Researcher: The target is sporulation protein YabP from a Clostridiales bacterium: MQEMNVKHTVLIEQRKNITVSGVESVVAFSEVKITLALIGGEKMYVAGSGLKITAFSKSSGAFTAEGSVTGVSYGGKSFAARLFK

The starting antibody Fv, numbered sequentially along each chain, is: VH: DVQLQESGPSLVKPSQTLSLTCSVTGDTKKQGGASWIRKFPGNRLEYMGYVLLKDLIHYNPSLKSRISITRDTSKNQYYLDLNSVTTEDTATYYCANINGKYWGQGTLVTVSA VL: DIVLTQSPATLSVTPGNSVSLSCRASQSVEGLLHWYQQKSHESPRLLIKYASESVSGIPSRFRGRGRGTRFRLSINSVETEDFGMYFCQQIYTNNPTFGGGTKLEIK

Modeller: All structures and binding effects discussed here are predicted, not measured.

Researcher: The first design is light Tyr50Met/Asn94Ile. Tyr50 rests against target Ser30 and Val32 and hydrogen-bonds to the Glu31 backbone; Asn94 contacts target Val27 and bonds to its backbone. What happens?

Modeller: Predicted binding is much weaker, with no reliable pose. Neither new side chain can donate a hydrogen bond, which may matter, but their effects cannot be separated.

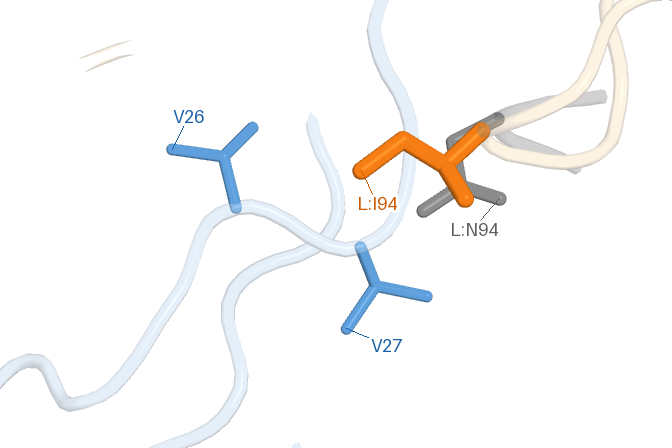
Light Asn94Ile near target Val26 and Val27, with the old side chain gray, the new one orange and target residues blue. In every panel, a dashed line is a polar contact in that particular model; the text counts only contacts that most of the models share.

Researcher: What about light Tyr50Gln/Thr93Ser/Asn94Asp? Two positions recur, and Thr93 grazes target Ala28.

Modeller: It is predicted to bind far more weakly, and its placement is uncertain. Aspartate resembles asparagine but lacks its donor group, so polarity alone may not suffice.

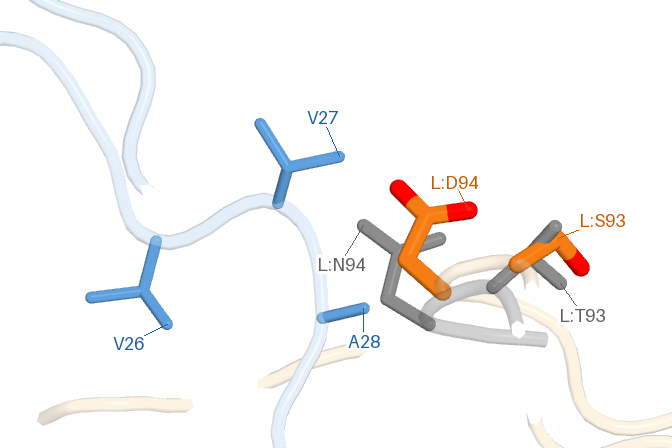
Light Asn94Asp and Thr93Ser, overlaid on the earlier pose, near target Val26, Val27 and Ala28.

Researcher: Next is light Leu32Ile/Tyr50Asp/Ile91Trp. Besides Tyr50's contacts, Leu32 brushes target Ser30, Val32 and Lys33, and Ile91 brushes Phe29 and Ser30.

Modeller: This is predicted to be deleterious. Ile32 meets target Lys33, Trp91 meets Phe29, and light Lys49 pairs with Glu31, but Asp50 retains only Val32. Light Asn94 loses its Val27 bond and heavy Leu53 leaves Ile53. Those losses probably outweigh the gains.

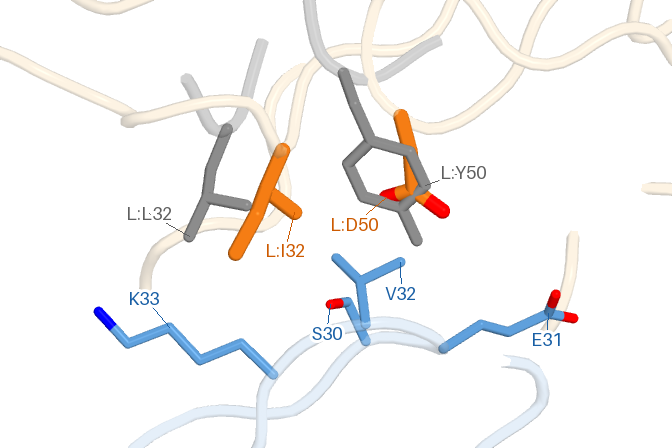
Light Tyr50Asp and Leu32Ile beside target Ser30, Glu31, Val32 and Lys33.

Researcher: And heavy Lys54Glu/Ile98Val with light Pro96Ala? Only Ile98 touches the target steadily, at Phe29.

Modeller: The design is predicted to bind more tightly and becomes the parent sequence. Val98 keeps Phe29, while Glu54 and Ala96 make no lasting contact. Light Asn94 gains a bond to the target Val26 backbone, perhaps because its loop settles differently, though no single substitution can be credited.

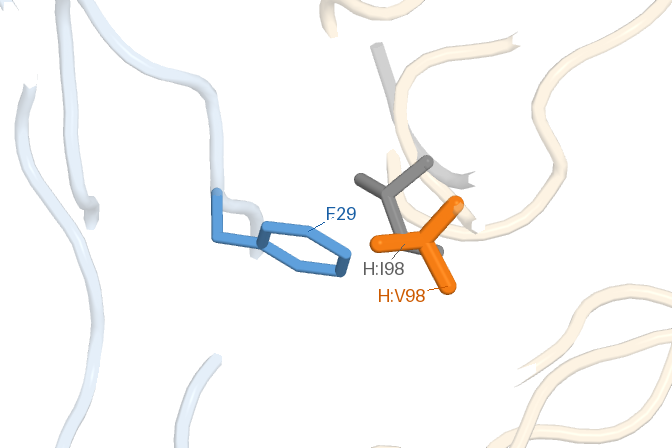
Heavy Ile98Val beside target Phe29.

Researcher: On that parent, consider heavy Leu56Pro with light Lys49Leu. Leu56 lies against target Val26, Ile53 and Phe56; framework residue Lys49 just reaches Glu31.

Modeller: Predicted binding is far weaker, and no dependable pose emerges. Proline may cover that hydrophobic patch poorly or distort the loop; removing a positive charge near target Glu31 could also contribute.

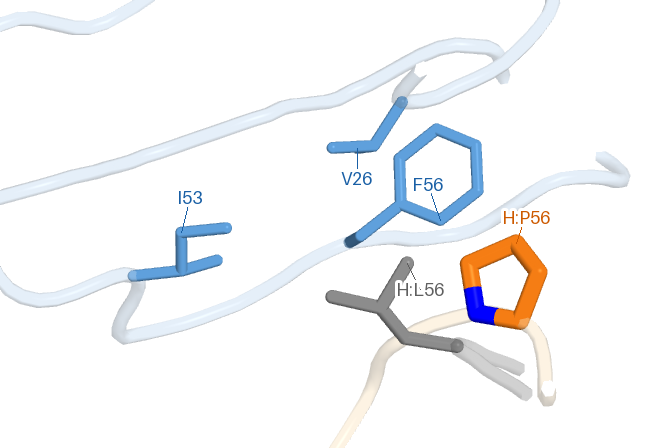
Heavy Leu56Pro, overlaid on the earlier pose, near target Val26, Ile53 and Phe56.

Researcher: How does heavy Leu53Trp with light Glu30Leu/Tyr92Trp fare? Leu53 contacts target Ala55, Glu30 forms a salt bridge with Lys33, and Tyr92 skims Ala28 and Lys33.

Modeller: The combination is predicted to be strongly deleterious, leaving the binding mode unresolved. Leucine cannot form the salt bridge, and the tryptophans may crowd the interface.

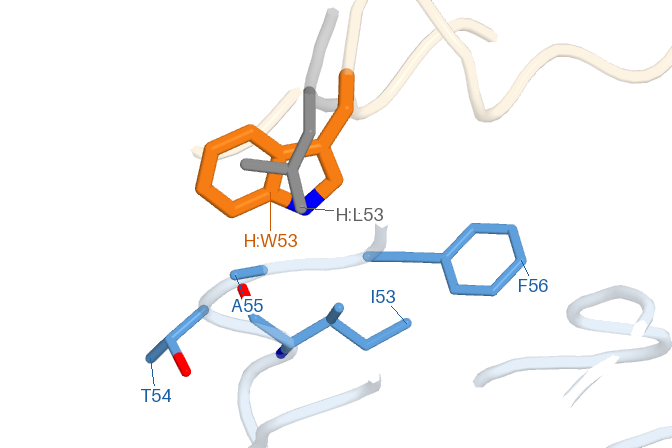
Heavy Leu53Trp near target Ile53, Thr54, Ala55 and Phe56.

Researcher: Now heavy Leu52Pro/Leu56Lys. Leu52 sits against target Phe29, and Leu56 covers Val26, Ile53 and Phe56.

Modeller: It is predicted to bind much more weakly, without a trustworthy pose. Proline restricts the CDR-H2 backbone, and lysine brings charge to a nonpolar patch. Either could be responsible.

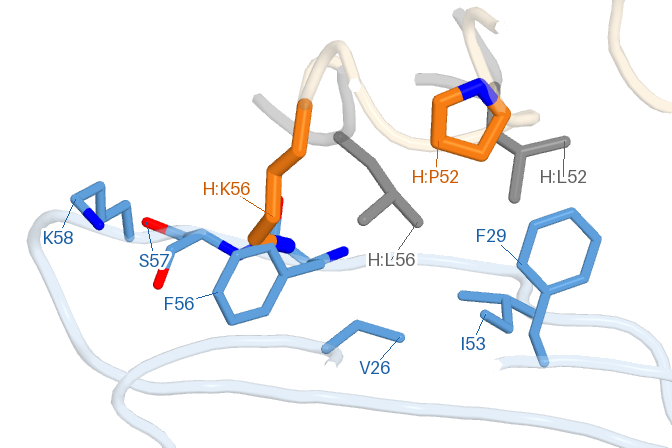
Heavy Leu56Lys and Leu52Pro, overlaid on the earlier pose, with target Val26, Phe29, Ile53, Phe56, Ser57 and Lys58.

Researcher: What of heavy Thr28Ser/Gln31Asn, in CDR-H1? Neither original residue has a steady target contact.

Modeller: Predicted binding is stronger, making this the parent sequence. The new residues also lack steady contacts, but heavy Leu52 now reaches target Ile53. The smaller side chains may let neighbouring CDR-H2 adjust, though the contacts don't establish that.

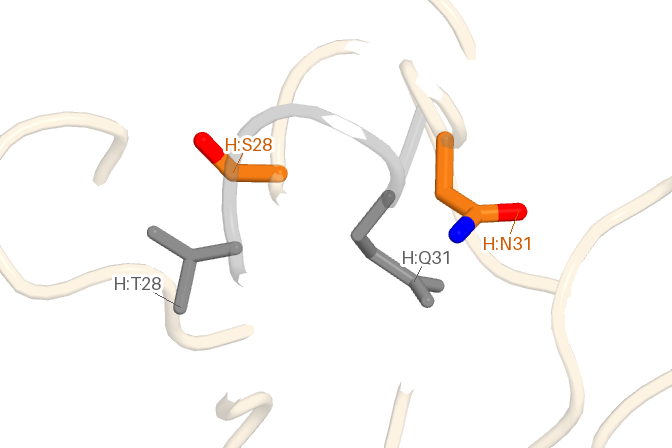
Heavy Thr28Ser and Gln31Asn, with no target residue close enough to draw.

Researcher: Take light Leu32Val/Tyr50Lys/Tyr92Asp. Tyr50 now lies along target Ser30, Glu31 and Val32, keeping its backbone bond; Leu32 and Tyr92 make glancing contacts, including Lys33.

Modeller: Predicted binding is much weaker, and the pose is indeterminate. The new charges look complementary to target Glu31 and Lys33, but apparently cannot compensate for the lost nonpolar surface.

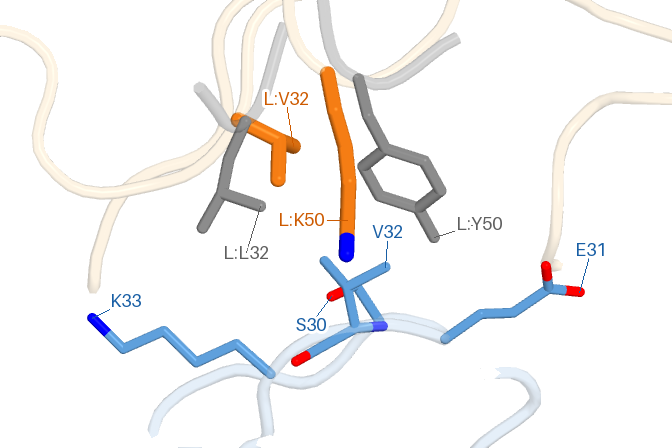
Light Tyr50Lys and Leu32Val, overlaid on the earlier pose, near target Ser30, Glu31, Val32 and Lys33.

Researcher: And heavy Leu53Phe/Asp55Glu with light Asn94Gly? Leu53 touches target Ala55. Asp55 contacts Phe56 and Lys58, bonding to the latter's backbone, while Asn94 bonds to the Val26 and Val27 backbone.

Modeller: The design is predicted to bind more weakly. Phe53 spreads across target Ile53, Thr54 and Ala55. Glu55 keeps the Lys58 bond but rests on Ser57 instead. Gly94 holds only a backbone-to-backbone bond with Val27, so losing asparagine's grip on the strand is a plausible cost.

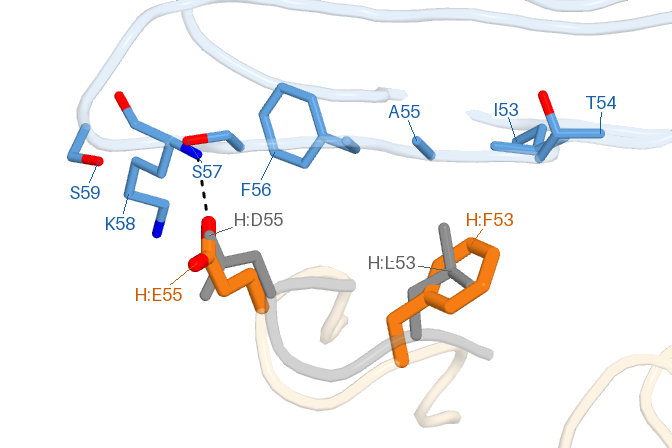
Heavy Asp55Glu and Leu53Phe along target Ile53 through Ser59.

Researcher: Next, heavy Tyr50Trp with light Tyr50Glu. The heavy tyrosine contacts target Phe29; the light one spans Ser30 to Val32.

Modeller: Together they are predicted to be strongly deleterious. Trp50 keeps Phe29, but heavy Leu52 loses Ile53. Glu50 touches Val32 and puts negative charge near target Glu31. That repulsion likely hurts, despite a new salt bridge from light Lys49 to Glu31.

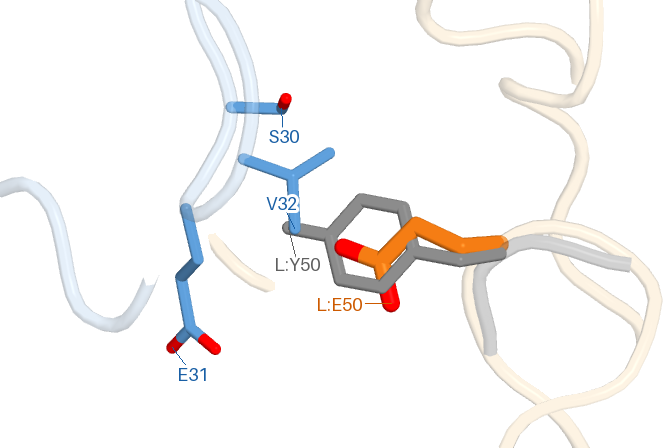
Light Tyr50Glu beside target Ser30, Glu31 and Val32.

Researcher: What about light Tyr50Leu/Tyr92Val? Tyr50 covers that same loop, and Tyr92 lightly touches target Ala28 and Lys33.

Modeller: This is predicted to be neutral, so the parent stays. Leu50 contacts target Glu31 and Val32, Val92 grazes Ala28, and light Lys49 pairs with Glu31. Tyrosine's hydrogen bond thus seems replaceable. The earlier methionine design may have suffered from its shape or from the accompanying Asn94Ile.

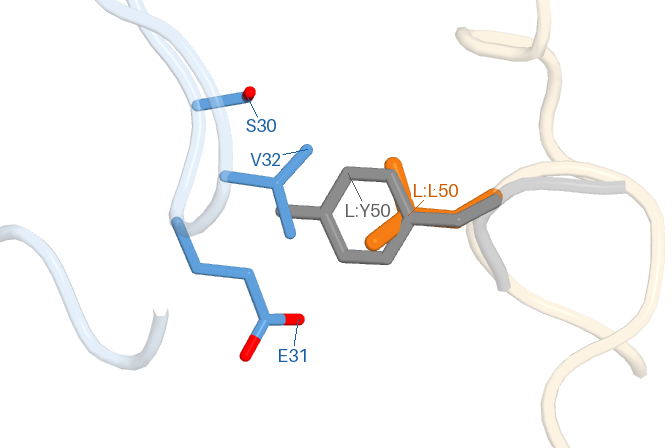
Light Tyr50Leu beside target Ser30, Glu31 and Val32.

Researcher: Then heavy Leu52Tyr/Asp55Asn? Leu52 bridges target Phe29 and Ile53; Asp55 contacts Phe56 and Lys58 and bonds to the Lys58 backbone.

Modeller: Predicted binding is essentially unchanged, and the parent is kept. Tyr52 preserves both contacts, while Asn55 bonds to the target Phe56 backbone instead. Heavy Leu53 gains Ile53 as heavy Val98 loses Phe29, suggesting an even trade.

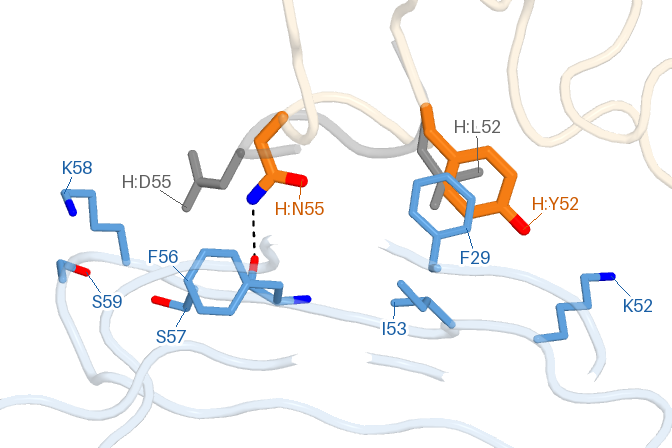
Heavy Asp55Asn and Leu52Tyr with target Phe29, Lys52, Ile53 and Phe56 through Ser59.

Researcher: How about heavy Gly100Gln/Lys101Tyr, in CDR-H3? Neither original residue consistently touches the target.

Modeller: The pair is predicted to be beneficial and becomes the parent sequence. Tyr101 lies against target Glu31 and hydrogen-bonds to it, as suits a ring bearing a hydroxyl. That is the likeliest explanation, although Gln100, without a steady contact, could help shape the loop.

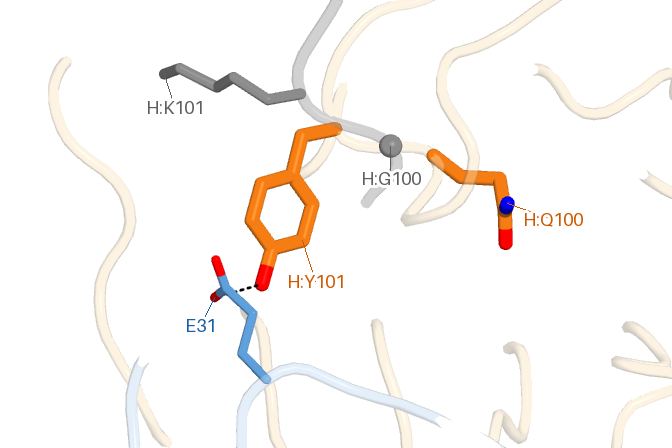
Heavy Lys101Tyr and Gly100Gln near target Glu31.

Researcher: And heavy Leu52Phe/Leu53His? Leu52 touches target Phe29 and Ile53, and Leu53 touches Ala55.

Modeller: Predicted binding is weaker, so neither is kept. Phe52 retains only Ile53 and His53 has no stable contact, although light Tyr50 gains contact with target Glu31. Since tyrosine was tolerated at heavy 52, ring size alone seems an unlikely cause; polar histidine may suit Ala55 poorly.

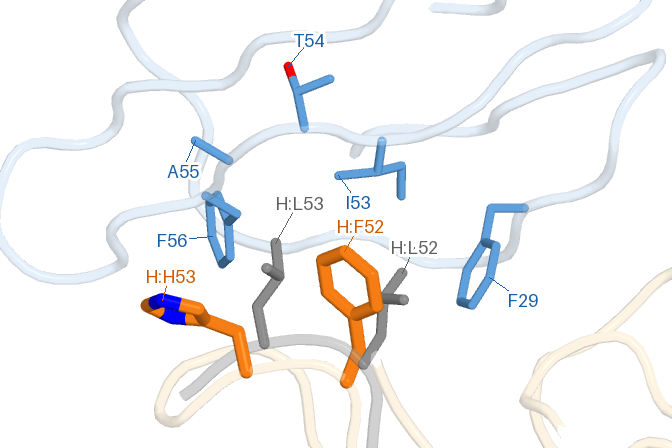
Heavy Leu53His and Leu52Phe near target Phe29 and Ile53 through Phe56.

Researcher: Which design is best overall?

Modeller: The one carrying heavy Thr28Ser/Gln31Asn/Lys54Glu/Ile98Val/Gly100Gln/Lys101Tyr and light Pro96Ala. It is predicted to bind far more tightly than the start, with a confidently modelled interface.

Its sequence is: VH: DVQLQESGPSLVKPSQTLSLTCSVTGDSKKNGGASWIRKFPGNRLEYMGYVLLEDLIHYNPSLKSRISITRDTSKNQYYLDLNSVTTEDTATYYCANVNQYYWGQGTLVTVSA VL: DIVLTQSPATLSVTPGNSVSLSCRASQSVEGLLHWYQQKSHESPRLLIKYASESVSGIPSRFRGRGRGTRFRLSINSVETEDFGMYFCQQIYTNNATFGGGTKLEIK

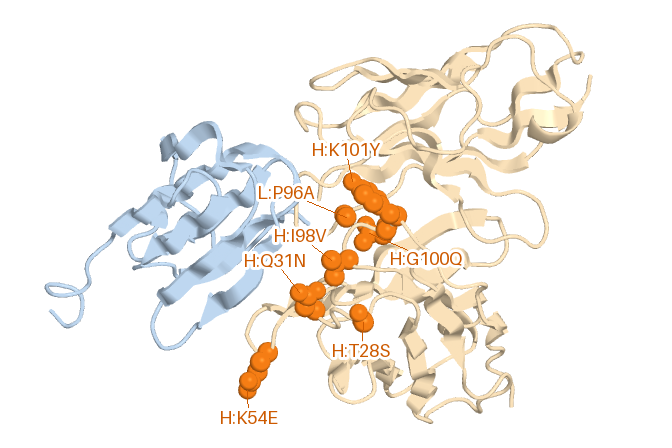
The final complex, with the target pale blue, the binder pale orange and side chains differing from the start as orange spheres.

Researcher: What does this target want from a binder?

Modeller: The predictions favor hydrophobic cover for its strands: heavy Tyr50, Leu52 and Val98 around target Phe29, heavy Leu52 and Leu56 on Ile53, Leu56 also on Val26, and heavy Leu53 on Ala55.

They also favor well-placed polar partners: light Asn94 for the target Val26 and Val27 backbone, heavy Asp55 or asparagine for the backbone around Phe56 to Lys58, light Glu30 for Lys33, and heavy Tyr101 for Glu31. Against the target's Ser30 to Val32 loop, light position 50 does best with tyrosine or leucine.

They argue against charge at light 50, proline at heavy 52 or 56, lysine at heavy 56, and replacing light Asn94, light Glu30 or heavy Leu53. Because substitutions always came in groups, these preferences remain inferences.